Client: A methionine sits amid the strands of this site, with arginines in the loops nearby. The protein is a DUF3168 domain-containing protein from Comamonadaceae.

Target: MNYFAVCDNISAILAARVTALRAVTAEQAATHKSAPSGATAVVCFAGEQVIEVISEDAYSAEQTYAVVLMCRGATASGRDDGALVYGIIRALSGSRPLPEERGFLAYSGCDSDFEDNARYYTLTFKIKRMQTIL

Starting minibinder: MRSSERSGRGARSRRELRRIQRRMVRLYDEMHDVTEAIKRSSDPEEQERLERRLEELQAEYGQAEEDYALEQLRQRL

Predicted starting complex, target first:
Amino acid sequence: MNYFAVCDNISAILAARVTALRAVTAEQAATHKSAPSGATAVVCFAGEQVIEVISEDAYSAEQTYAVVLMCRGATASGRDDGALVYGIIRALSGSRPLPEERGFLAYSGCDSDFEDNARYYTLTFKIKRMQTIL
Amino acid sequence: MRSSERSGRGARSRRELRRIQRRMVRLYDEMHDVTEAIKRSSDPEEQERLERRLEELQAEYGQAEEDYALEQLRQRL
Repeated sequence: MNYFAVCDNISAILAARVTALRAVTAEQAATHKSAPSGATAVVCFAGEQVIEVISEDAYSAEQTYAVVLMCRGATASGRDDGALVYGIIRALSGSRPLPEERGFLAYSGCDSDFEDNARYYTLTFKIKRMQTIL
Repeated sequence: MRSSERSGRGARSRRELRRIQRRMVRLYDEMHDVTEAIKRSSDPEEQERLERRLEELQAEYGQAEEDYALEQLRQRL
């Protein structure tokens, strides 16, 4: 199972559960159904750390996934952004993006940035998985 | 950095990844706006200009995805 499939499933969970998002995509996927209004997000794979080597062909790892949220609007307050950020955390924390695996997403942090009159939030989620090397 | 424990270039590398991530979401947001504008337009010349703009944005988004993948690889090397 590659990390692009996890990104796709995360984006699907967000699209279903966070109605304030006007558009959500995963990296590697440029097309999207139109959303009515709200902020835009992209889901990215953000890293992997090996926990334990199991065999020549397998290891357990902690994978990190990022939800990159962009909020734009002349009068939007930080409270509106905070509700959206919390909504994303609620939608993903404890969720199982791979239904045949026991691993679940755990929220691990949020960084914010401001650039070109847009507010960006990078939310990170971690999940433990067993990977096979083939 | 406070999060630089992973490598000697961890803080700089993480800033670069985040910069590319922000570019991806900005491009995707603009692609969404252009797509909606195409749907609302009734002027064939405007539709053609918007469709060309959308193609440009799709190419820029694809480049940003490639830049992200390359930057992730560079950090492993």

How do they meet?

Consultant: All structures and binding effects here are computed, with no experimental measurement behind them. The binder's first helix lays V25 and Y28 on the target's strands, V25 touching that methionine, M70. Binder R18 and R22 pair with target acids, and D29 and D33 with target R22 and R72. From the second helix, Y68 and Q72 reach the backbone of target F45.

Client: True or false: with R18→Q and V25→W, predicted binding falls below the starting design's.

Consultant: True, far below, and no reliable pose emerges. Binder R18 loses the charge that pairs with target D111. V25 nestles among target T40, A41, V42, V68, M70 and Y120, where tryptophan is probably too bulky.

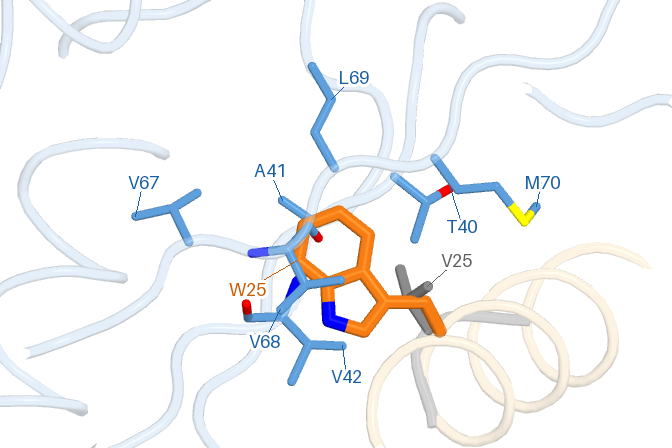
V25→W overlaid on the earlier pose near target V42, V68 and M70, with the old side chain gray, the new orange and target residues blue. The close-ups each come from a single predicted structure, whose polar contacts are dashed; the text goes by what most predictions agree on, which may be fewer bonds.

Client: Does predicted binding rise after Y28→F, T35→I, E65→Q and Y68→H?

Consultant: Yes, and this becomes the current lead. Without the hydroxyl, F28 still rests on target A23, V24, T25, T40 and V42, and adds T31. H68 keeps target C44 and trades the F45 hydrogen bond for one to E27, whose backbone Q65 also bonds. I35 makes no lasting contact. No single substitution can take the credit.

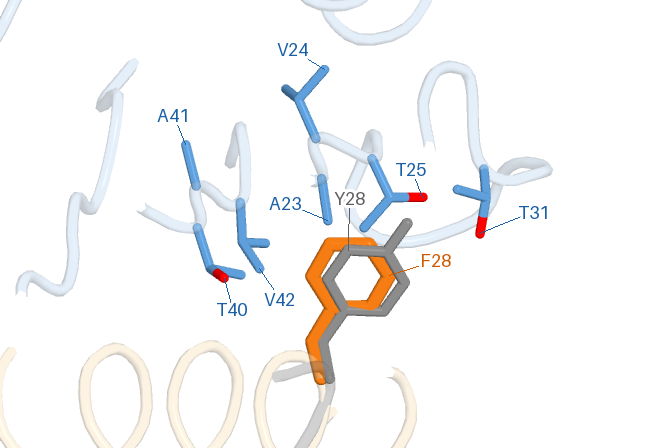
Y28→F beside target A23, V24, T25, T31, T40 and V42.

Client: Are V25→E and Y61→H predicted to strengthen or weaken binding?

Consultant: To weaken it greatly, leaving no dependable pose. Binder Y61 only grazes the target, so the likelier cause is glutamate's charge in the largely nonpolar niche of V25.

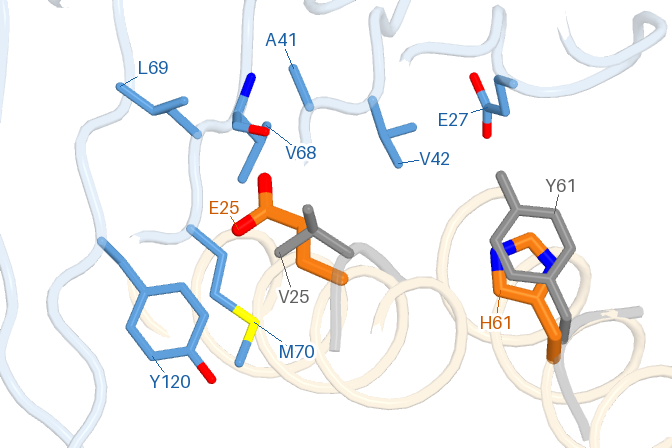
V25→E and Y61→H overlaid on the earlier pose, with target E27, V42, V68 and M70.

Client: Is the candidate with H32→V and E36→D expected to bind worse?

Consultant: No, far better, and it takes over as the current lead. On the first helix, V32 gives up histidine's contacts with target S34 and packs against target R22, A23 and H32. The shorter D36 hydrogen-bonds to that target histidine, which binder I35 now touches too. This snugger fit seems to outweigh the lost hydrogen bonds to target E27.

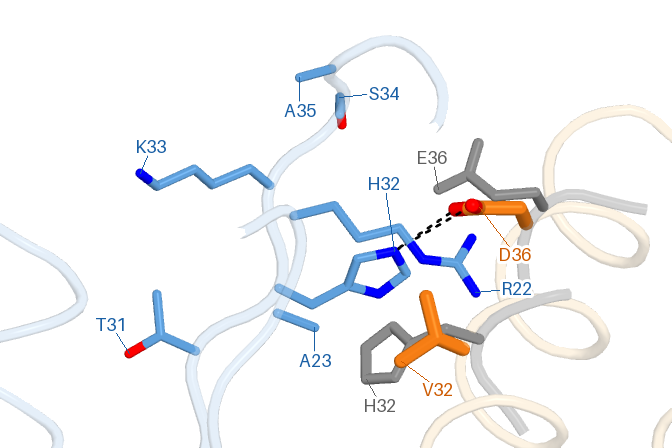
H32→V and E36→D near target R22, A23, H32 and S34.

Client: With F28→Y, V32→N, H68→R and Q72→L, is the binder predicted stronger or weaker than the current lead?

Consultant: Weaker. Y28 slips off target A23 and T25, while polar N32 bonds to target H32 but leaves R22 and A23. R68 picks up the backbone of target F45, and L72 moves to A46. Binder D33 also loses its salt bridge to target R22. The disturbed first helix may be the cost.

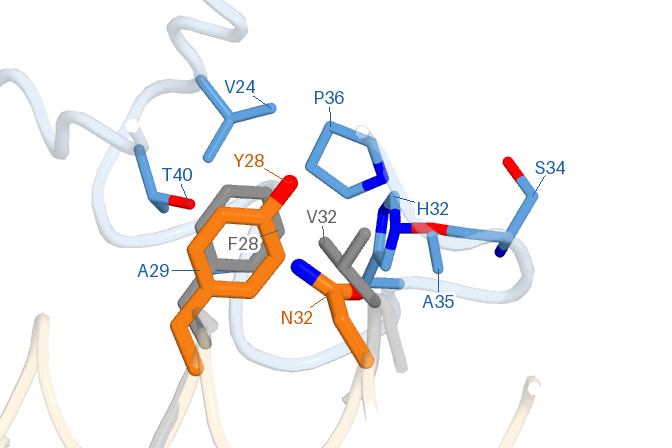
F28→Y and V32→N with target V24, A29, H32, A35 and T40.

Client: True or false: Q21→T, R22→K, D36→F and Q72→V leave predicted binding below the current lead's.

Consultant: True, by a wide margin, with no credible pose. Each replaces a contact residue: Q21 lies on target C44 and V68, binder R22 pairs with D113 and E115, D36 bonds to target H32, and Q72 to F45. Lysine keeps the charge but lacks arginine's broad hydrogen-bonding head, one of several possible causes.

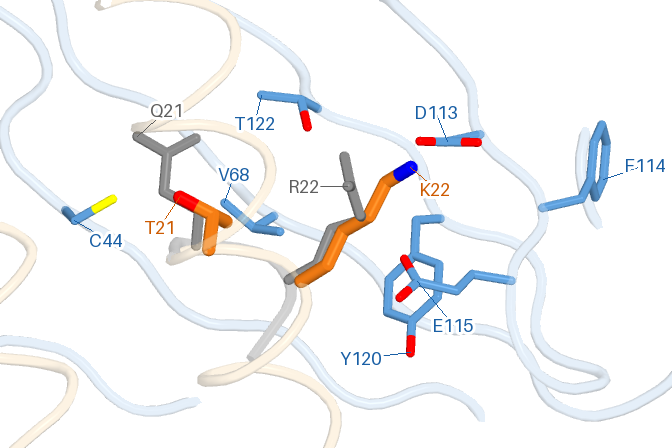
Q21→T and R22→K overlaid on the earlier pose, near target C44, V68, D113 and E115.

Client: Does computed binding go up after A69→E and Q72→L?

Consultant: It does, and both carry forward in the current lead. On the second helix, L72 trades glutamine's backbone hydrogen bond for nonpolar packing across target F45 and A46. That plausibly explains the gain, though E69, with no stable target contact, could help indirectly.

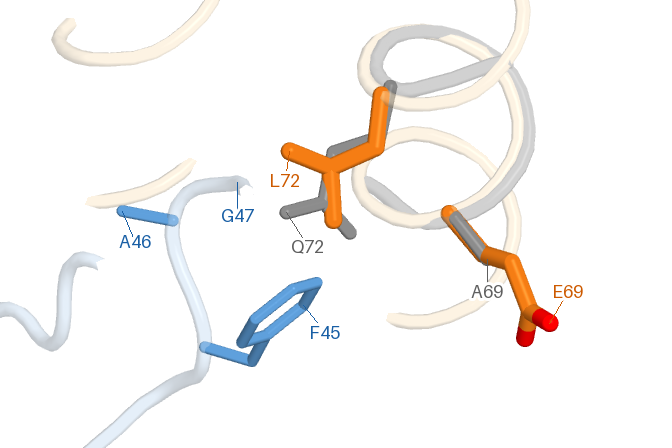
Q72→L and A69→E with target F45, A46 and G47.

Client: Should L17→M and D29→S strengthen or weaken binding?

Consultant: Neither; predicted binding stays about level, so the current lead stands. Serine replaces D29's salt bridges to target R22 and R72 with hydrogen bonds and still touches T40 and M70, suggesting the charge is dispensable here. Binder L17 only brushes target A46, and M17 holds no contact.

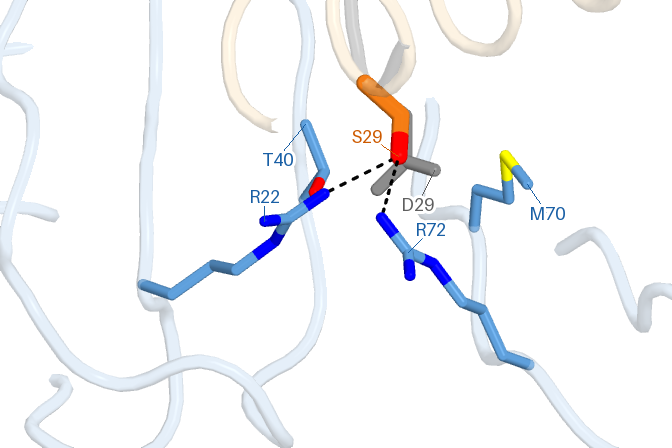
D29→S among target R22, T40, M70 and R72.

Client: Is the candidate with M24→Q and V32→M going to bind worse?

Consultant: Yes, in the prediction. Binder position 24 skims target V42 either way. M32 keeps target A23 but loses R22 and H32, so compact valine probably fits that spot better than a long, flexible chain.

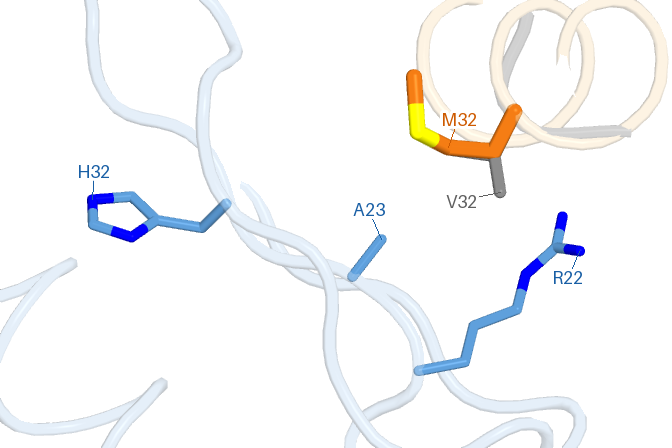
V32→M beside target R22, A23 and H32.

Client: Stronger or weaker with F28→Q and K39→P?

Consultant: Much weaker by prediction, and the pose becomes uncertain. Glutamine removes the ring covering the patch from target A23 to V42. Binder K39 hardly reaches target H32, but proline could disrupt the helix, so either may be responsible.

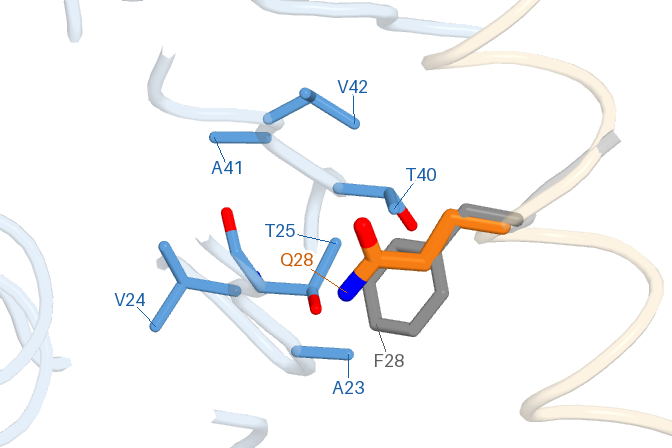
F28→Q overlaid on the earlier pose, against target A23, V24, T25, T40 and V42.

Client: True or false: with F28→M and L72→N, modelled binding no longer matches the current lead.

Consultant: True, it is weaker. M28 trades target V24 for A26, and binder V32 loses target A23. N72 restores the hydrogen bond to target F45 but gives up A46. Both substitutions shrink a nonpolar surface, which may explain the drop.

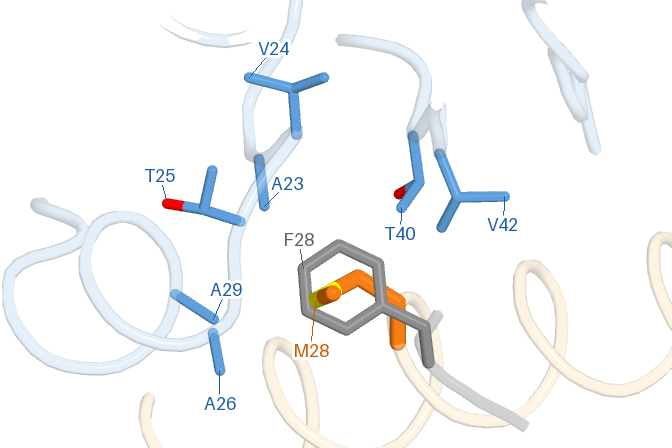
F28→M with target A23, V24, T25, A26, T40 and V42.

Client: Does predicted binding rise after F28→L and D33→W?

Consultant: No, it falls. L28 reaches target A26 but misses A23 and V42, apparently covering the patch less well than a ring. W33 forfeits the salt bridges to target R22 and R72 and scarcely touches anything in return.

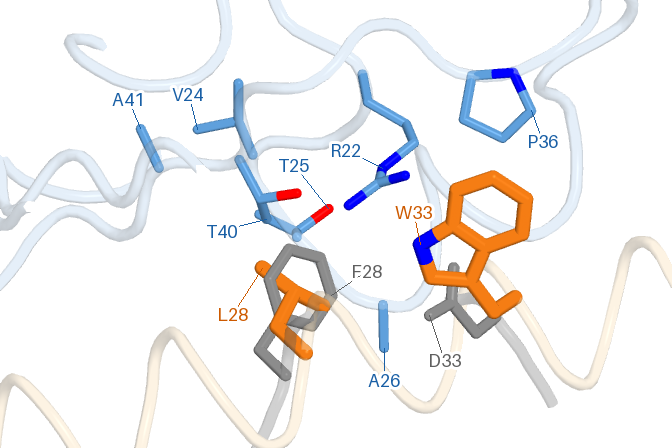
F28→L and D33→W near target R22, V24, T25, A26 and T40.

Client: Are L17→E, V25→F, D29→E and D33→E predicted to strengthen or weaken binding?

Consultant: To weaken it sharply, with no trustworthy pose. Binder position 17 is peripheral, and the longer acids keep their charge, though they may sit poorly against target R22 and R72. Crowding by F25 is a likely cause, echoing tryptophan, but it is not isolated.

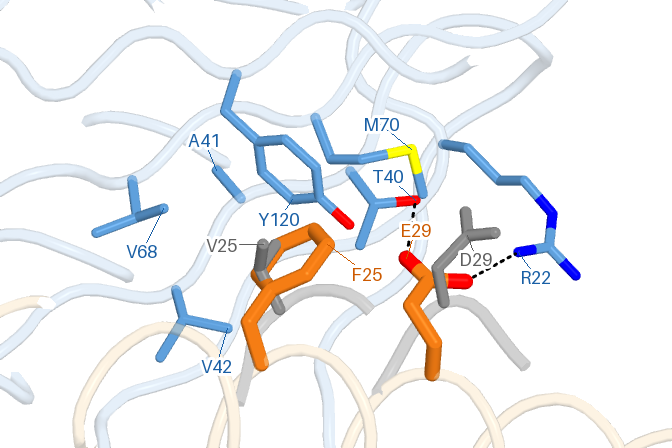
V25→F and D29→E overlaid on the earlier pose, among target R22, T40, V42, V68 and M70.

Client: Will L17→F and K39→Y bind worse?

Consultant: Yes, the prediction is worse. Like leucine, F17 merely grazes target A46, and Y39 loses lysine's faint touch on target H32. Such small contact changes do not explain the decline.

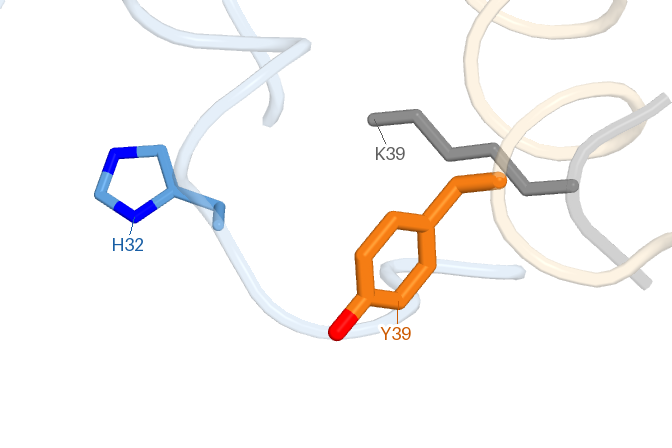
K39→Y with target H32.

Client: Do D29→K and Q65→L make a stronger or weaker binder?

Consultant: A weaker one, as modelled. K29 puts positive charge beside target R22 in place of the salt bridges, and binder D33 loses its pairing with target R72. Repulsion probably outweighs L65's new packing on target E27 and Q28.

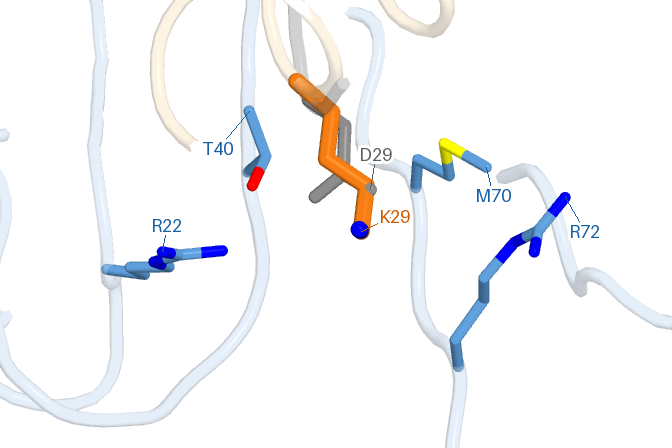
D29→K facing target R22, T40, M70 and R72.

Client: True or false: D29→S with L72→F is predicted to bind less well than the current lead.

Consultant: True, far less well. This time S29 touches only target T40, with no bonds to the arginines. F72 keeps target F45 and A46 and extends to G47. Since serine was tolerated earlier, the larger ring may shift the binder, though that is an inference.

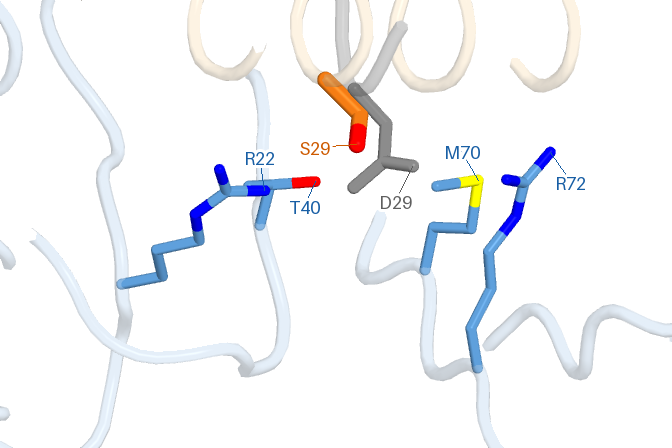
D29→S near target R22, T40, M70 and R72.

Client: Which design comes out best?

Consultant: The one carrying Y28→F, H32→V, T35→I, E36→D, E65→Q, Y68→H, A69→E and Q72→L. It is predicted to bind far better than the start, with a confidently modelled interface.

Final sequence: MRSSERSGRGARSRRELRRIQRRMVRLFDEMVDVIDAIKRSSDPEEQERLERRLEELQAEYGQAQEDHELELLRQRL

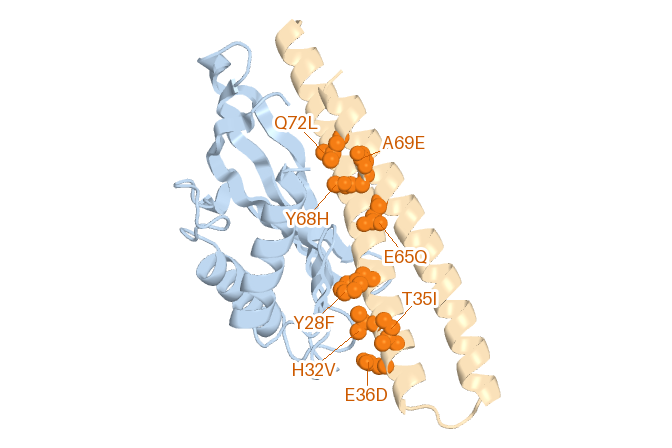
The final complex, target pale blue and binder pale orange, with side chains that differ from the start as orange spheres.

Client: What does this target want from a binder?

Consultant: The predictions favor a nonpolar stripe on the first helix: small V25 against target V42, V68 and M70, aromatic F28 over A23 to T25, and compact V32 by target R22 and H32. Complementary partners flank it, with binder R18 and R22 facing target D111, D113 and E115, D29 and D33 facing the target's arginines, and D36 bonding to its H32. On the second helix, H68 covers target C44 and L72 covers F45 and A46.

Most substitutions come in groups, so individual blame is tentative. Still, the predictions argue against bulk or charge at binder position 25, a nonaromatic residue at 28, positive charge at 29, long or polar side chains at 32, and probably a large ring at 72.